# Reshaping a nanobody against TusA

The starting design is a nanobody that rests its three binding loops (CDRs) on the helices of the sulfurtransferase TusA and a neighboring loop.

Target sequence: MNFDVELNTLGMQCPVPIVKTAKKMKELQIGQVLKVISDDEGIKEDMPAWCKTTGNEFLGLEESGGQYTVYVKKVVG

Starting nanobody: QVQLVESGGGLVQAGGSLRLSCAASGFIDDSFLMAWFRRAPGKEREFVAAIFLPRGSLFYTDSVKGRFTISRDHAKNTVSLQMNSLRPEDTAVYYCATLDLREYEYYWGQGTRVTVSA

The predicted pose of the binder on its target:
């Protein structure tokens, strides 16, 4: 999946990946896609929830070998 | 805008228990993370526990897992930290904090002191 910015959160436990996503999204422009890499299982449910409550778009999640790659699009400024 | 008031701190012997409470006033919705931090004498403030309000997901730093429990009372808009099997190393000022995950803004309480004697 195409993306504009990558955020590596490997080795970090929730809530850190969510907090770092929120911080990075403030730096993106509307329409940009953030790729978030994590090895914390909680991201599978917490990232879609974060997108729903903040109004940003959850584009997808890929899982391979204990790693999760999440794509979120900045929709609100 | 958001005001946080901690309570429940005090002096307790090692092995004992305390329950901290944080009352939030002002505008809180599901875009918030509510958390406890602590600052031991001579050390920097460190994360203790959090609840991610959208899903109720709970998070703990490794040194408190199995001993501390964070919970939320929706009716009173409060967050509590049940602290069991306390150790002298848990001695610190405990702070309630919230993070607005949409605006990325932190709000902090003034802290409540917990002292655990040997």
């Amino acid at each position: 999946m195409n993306f504009d910015v990558e955020l590596n959160t490997l080795g970090m436990q929730c809530p850190v990946p969510i907090v770092k996503t929120a911080k990075k999204m403030k730096e993106l422009q509307i329409g940009q896609v953030l790729k978030v890499i994590s090895d914390d299982e909680g991201i599978k449910e917490d990232m879609p929830a974060w997108c729903k409550t903040t109004g940003n778009e959850f584009l997808g999640l890929e899982e391979s070998g204990g790693q999760y790659t999440v794509y979120v699009k900045k929709v609100v400024g | 805008q958001v005001q946080l008031v901690e309570s429940g701190g005090g002096l307790v012997q090692a092995g004992g228990s305390l329950r901290l409470s944080c009352a939030a006033s002002g505008f809180i919705d599901d875009s918030f993370l509510m958390a406890w931090f602590r600052r031991a004498p001579g050390k920097e403030r460190e994360f203790v526990a959090a609840i991610f309000l959208p899903r109720g997901s709970l998070f703990y730093t490794d040194s408190v897992k199995g001993r501390f429990t964070i919970s939320r009372d929706h009716a009173k808009n409060t967050v509590s930290l049940q602290m069991n099997s306390l150790r002298p190393e848990d001695t610190a000022v405990y702070y309630c904090a919230t993070l607005d995950l949409r605006e990325y803004e932190y709000y902090w309480g003034q802290g409540t002191r917990v002292t655990v004697s040997a």

Numbering runs sequentially along each chain, not by an antibody scheme. The nanobody's L33, F47 and F59 surround target P15, while its F52 and L101 lie against target I18 and W50. Salt bridges flank this hydrophobic center. All structures and changes in binding here are computed predictions, with no measurement to confirm them.

Each mutant is made from the working design, the best so far, and compared with it.

## R102N + E103Y

R102 hydrogen-bonds to the backbone of target T53 and T54, and E103 forms a salt bridge with target K26. Can neutral residues replace them?

The mutant scores below the working design and has no reliable pose. Losing either polar link could be responsible.

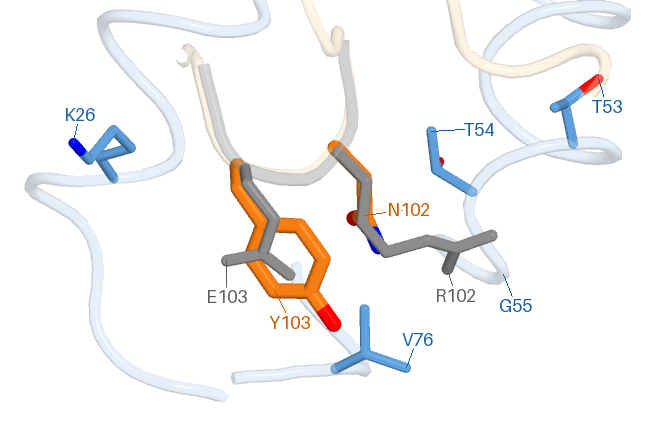
R102N + E103Y near target K26, T53 and T54, with old side chains gray, new ones orange and target residues blue. Throughout, dashed lines are the polar contacts of just the one model drawn; the discussion ignores those that don't recur across predictions.

## D30S + L33G + F59L

D30 grazes target T53, while L33 and F59 both touch target P15. What happens when all three shrink?

The result is far below the working design, with its placement uncertain. Glycine removes a side chain entirely, possibly uncovering the target's proline.

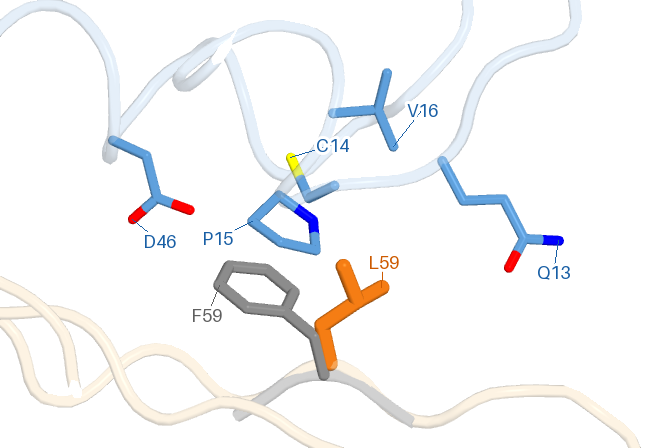
F59L, overlaid on the earlier pose, beside target C14 and P15.

## L33M + R55K + L101R

L33 meets target P15, R55 pairs with target E45 and D46, and L101 touches target I18 and W50. How do two conservative substitutions and an added charge fare?

They score far below the working design, without a dependable pose. Arginine at 101 is a plausible culprit, since burying charge against hydrophobic residues is costly.

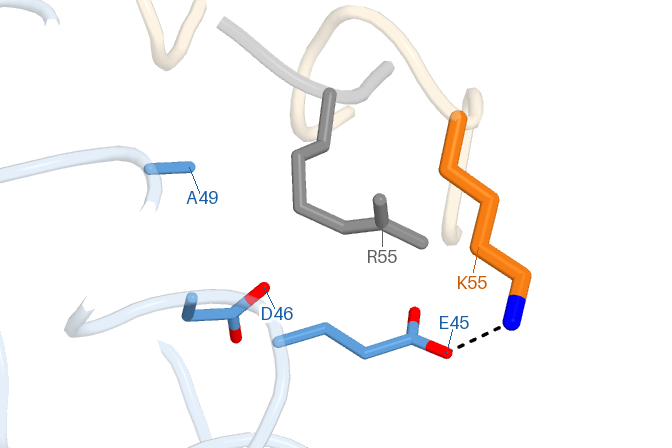
R55K near target E45, D46 and A49.

## D30E + A50P + Y104R

D30 and A50 brush target T53 and P15 respectively, and Y104 rests on target A22 and K23. Do glutamate, proline and arginine suit these spots?

This mutant falls far below the working design and cannot be placed reliably. Proline may distort the start of CDR2, and the target's lysines may repel arginine.

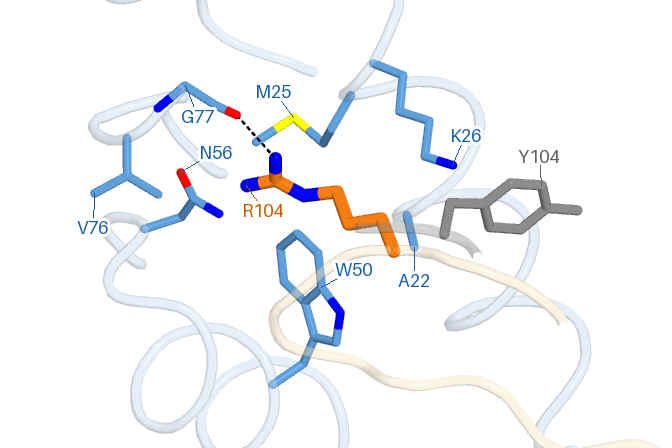
Y104R near target A22, K26 and W50.

## R55K + S57R + R102E

R55 and S57 both bond to target D46, and R102 to the backbone at target T53 and T54. What if the charges are redistributed?

It scores far below the working design, its pose unresolved. Although arginine complements an acid, it may not fit where serine sat.

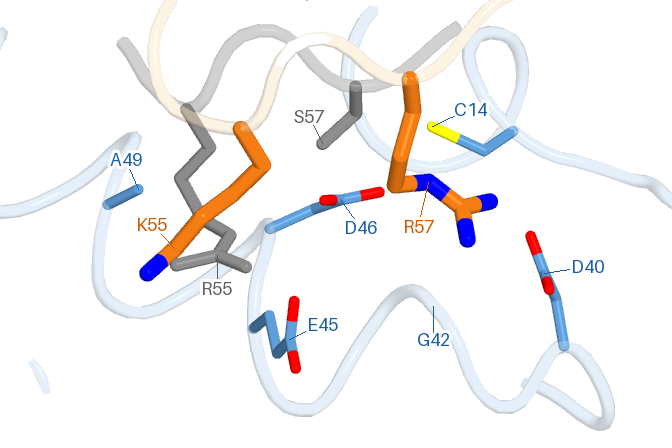
R55K + S57R near target D40, E45 and D46.

## F59R + L99E + E103W

F59 covers target C14 and P15, L99 touches target V19, and E103 pairs with target K26. Can charged and hydrophobic positions trade character?

The trade scores below the working design. No trustworthy pose emerges, but charges probably make poor partners for proline and valine.

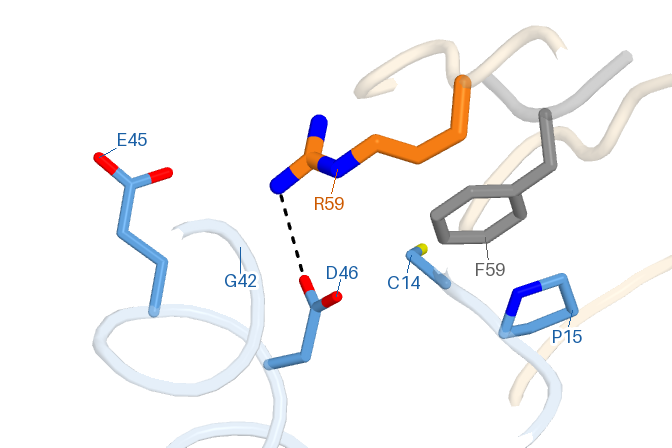
F59R near target C14, P15 and D46.

## A50Q + L99F

A50 just reaches target P15, and L99 leans on target V19. Is there room for larger residues?

The pair lands below the working design. Crowding is possible, though the pose is too uncertain to show it.

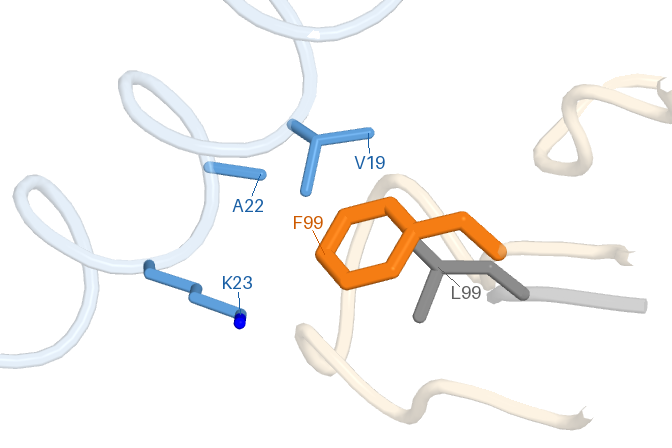
L99F near target V19, A22 and K23.

## R55H + S57D + L101F

R55 and S57 engage target D46, while L101 lies on target I18 and W50. What do two rings and an acid bring?

The mutant scores far below the working design, with no settled pose. Aspartate at 57 would face another acid, so repulsion may contribute.

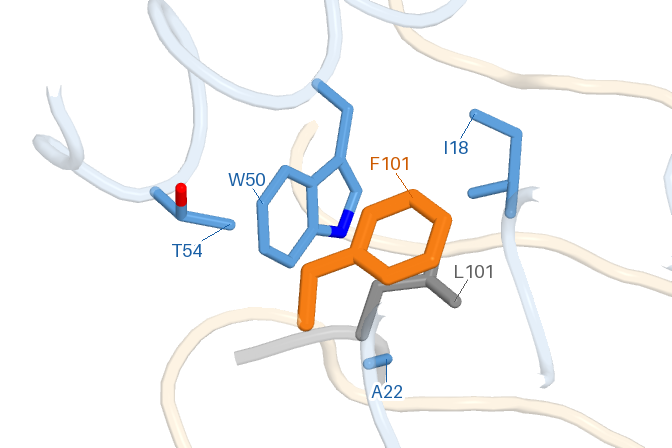
L101F near target I18, A22 and W50.

## F59M + R102T

F59 sits against target C14 and P15, and R102 against target T54. Will methionine and threonine serve?

Together they score far below the working design. With no reliable contacts to inspect, the cause stays open.

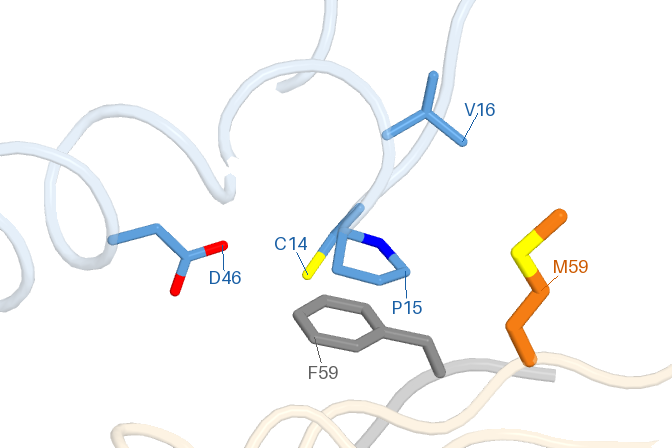
F59M near target C14, P15 and V16.

## S57K + R102Y + Y104V

S57 hydrogen-bonds to target D46, R102 touches target T54, and Y104 covers target A22 and K23. What comes of moving bulk among them?

This combination ends up far below the working design, its position unclear. Lysine may be too long at 57, or valine too short at 104.

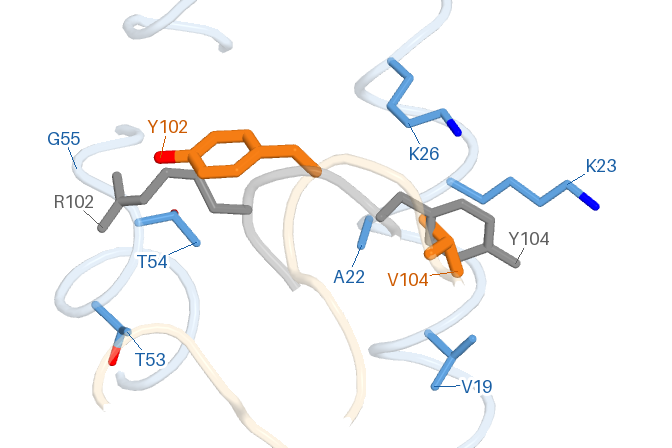
R102Y + Y104V near target A22, K23, T53 and T54.

## F59I + R102L + Y104F

F59 contacts target C14 and P15, R102 bonds to the backbone of target T53 and T54, and Y104 meets target A22 and K23. How do three nonpolar replacements do?

They score above the working design and are carried forward. I59 keeps the old contacts, L102 lies on target T54 and V76, and F104 additionally reaches target V19 and K26. Elsewhere, binder S31 gains a hydrogen bond and S57 loses one. Broader hydrophobic packing likely helps, though no single substitution can take the credit.

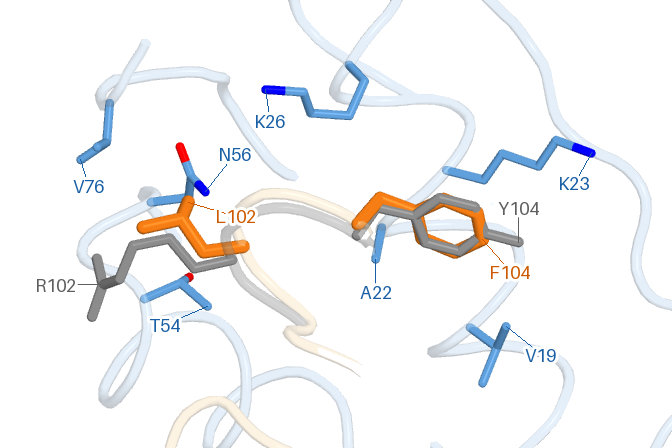
R102L + Y104F near target V19, K26, T54 and V76.

## R55T + E103L + Y106W

R55 forms salt bridges with target E45 and D46, as E103 does with target K26, and Y106 skims target V19. What happens without those bridges?

The mutant scores above the working design and replaces it. T55 hydrogen-bonds to target D46, L103 makes a backbone hydrogen bond with target K26, and W106 has no lasting contact. Binder F52 and S57 settle onto target P15, while S31 and P54 lose contacts. The bridges may have been worth little, because pairing charges means stripping water from them.

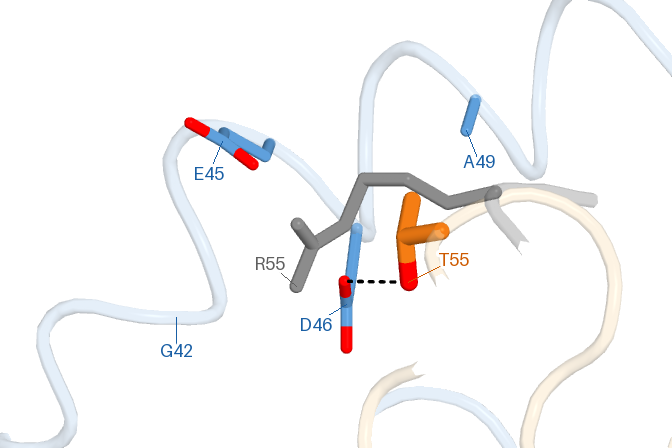
R55T near target E45, D46 and A49.

## L101R + F104I

L101 now touches target V19, A22 and W50, and F104 spans target V19, A22, K23 and K26. Does this surface accept arginine and isoleucine?

The pair scores far below the working design and yields no convincing pose. Both mutants with L101R have fared badly, suggesting that charge is unwelcome here, though neither isolates it.

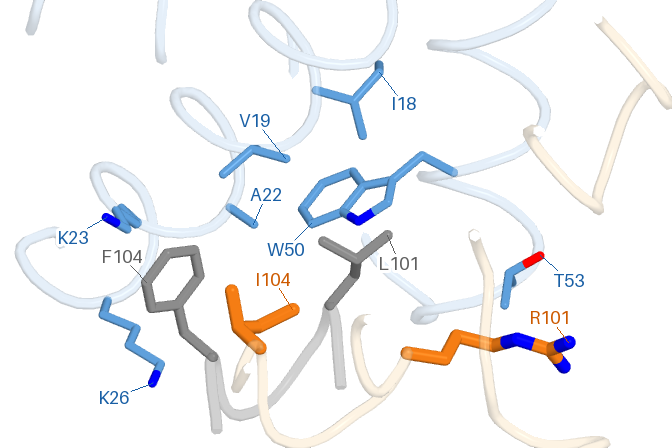
L101R + F104I near target V19, A22, K26 and W50.

## D29S + D30R

D29 has no stable contact, and D30 only brushes target T53. Does replacing these peripheral acids matter?

Scoring above the working design, this mutant takes its place. R30 rests on target T53, while S29 still has no steady partner. Arginine's reach may help, as might removing negative charge from CDR1.

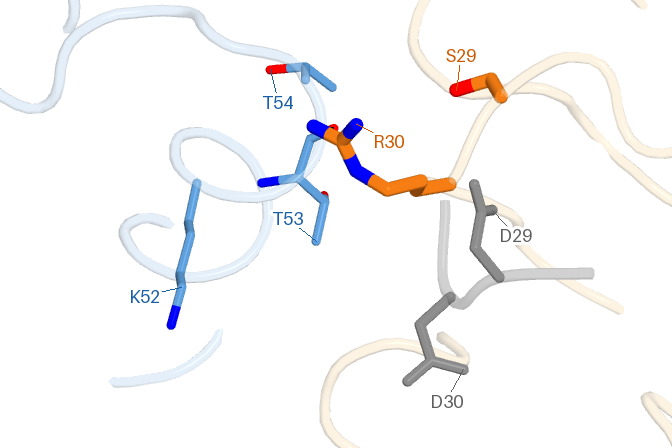
D29S + D30R near target K52 and T53, with the old binder overlaid on the new pose.

## S57M + L99Y + L102R

S57 touches target P15 and again bonds to target D46, L99 grazes target V19, and L102 lies on target T54 and V76. What if all three grow?

The result sits far below the working design, with no secure pose. Methionine cannot reproduce serine's hydrogen bond, and arginine may suit the target's valine less than leucine does.

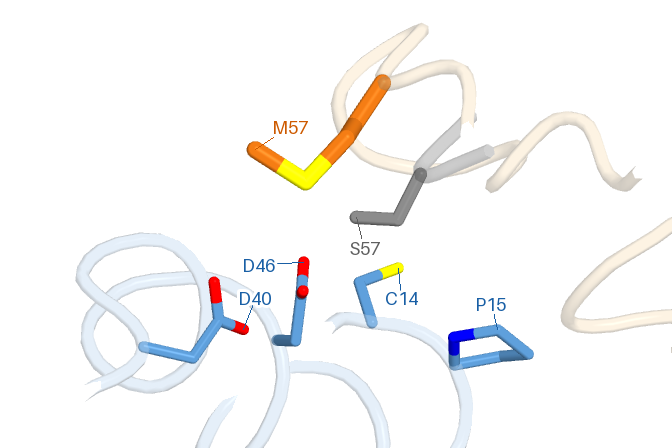
S57M near target P15 and D46.

## F52Y + L103I

F52 nestles among target P15, I18, D46 and W50, and L103 has its backbone bond with target K26. What do an added hydroxyl and a shifted branch change?

The mutant scores about level with the working design and is not kept. Y52 preserves the packing and hydrogen-bonds to the backbone of target W50, while I103 scarcely reaches target K26. Gain and loss may cancel.

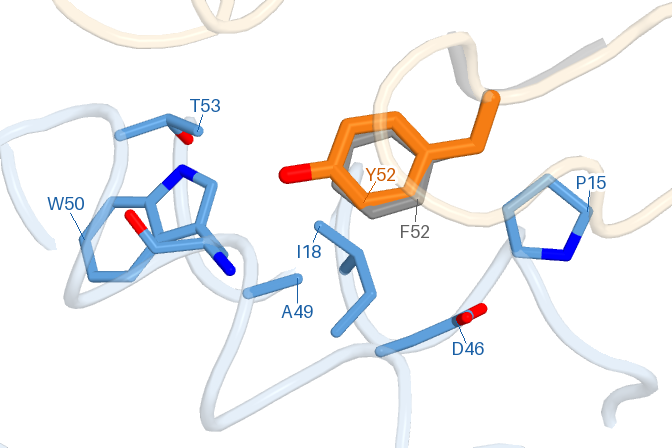
F52Y near target P15, I18, D46 and W50.

## T55R + I59F + L102K

T55 bonds to target D46, I59 touches target Q13 and P15, and L102 meets target T54 and V76. How does something like the original chemistry fare now?

It scores far below the working design. The pose is unreliable, but long cations at 55 and 102 may fit less snugly than the neutral residues they replace.

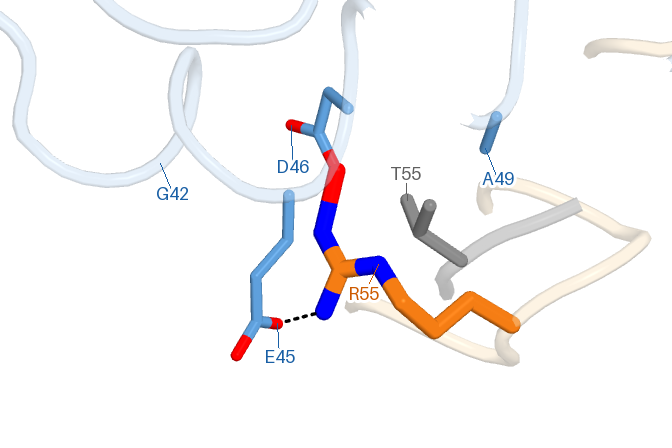
T55R near target E45 and D46.

## S57T + L58G + L102V

S57 contacts target P15 and D46, L58 skims target Q13 through P15, and L102 reaches target T54 and V76. Can threonine, glycine and valine stand in?

This mutant comes in far below the working design, without a clear pose. Glycine may loosen CDR2, threonine may crowd its site, or valine may fall short.

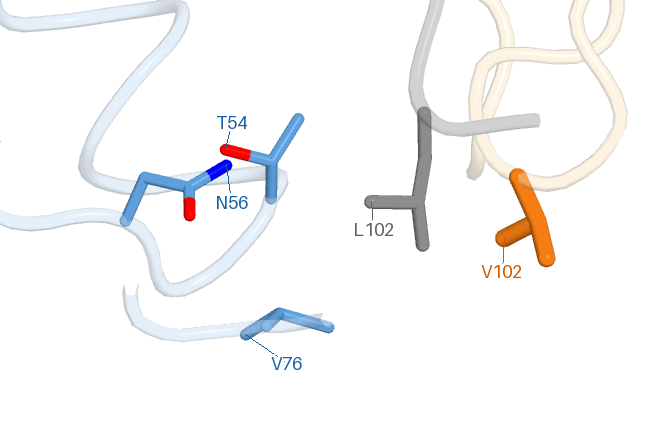
L102V, overlaid on the earlier pose, near target T54, N56 and V76.

## The final design

The best design carries D29S + D30R + R55T + F59I + R102L + E103L + Y104F + Y106W. It scores far above the start, and its interface is confidently predicted.

Final nanobody: QVQLVESGGGLVQAGGSLRLSCAASGFISRSFLMAWFRRAPGKEREFVAAIFLPTGSLIYTDSVKGRFTISRDHAKNTVSLQMNSLRPEDTAVYYCATLDLLLFEWYWGQGTRVTVSA

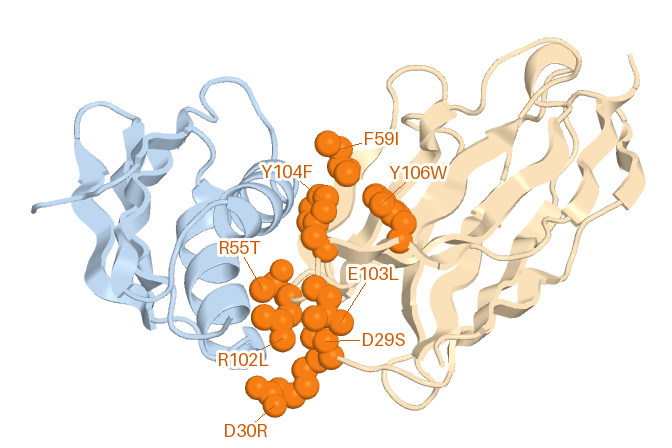
The final complex, with TusA pale blue, the nanobody pale orange and the substituted side chains as orange spheres.

## What TusA wants from a binder

The predictions favor a broad hydrophobic face. Binder L33, I59 and an aromatic ring at 52 enclose target P15. In CDR3, L101 and F104 cover target V19 and A22, with L101 also on target W50, and L102 reaches target T54 and V76.

Around that face, they favor small hydrogen-bonding residues: T55 and S57 for target D46, and S31 for target T53, where binder R30 also rests. The original salt bridges appear dispensable.

They disfavor mutants with charge at 101, larger residues at 57, aromatic or acidic residues at 99, or no ring at 104. Because substitutions always came in groups, these preferences are inferences from combinations.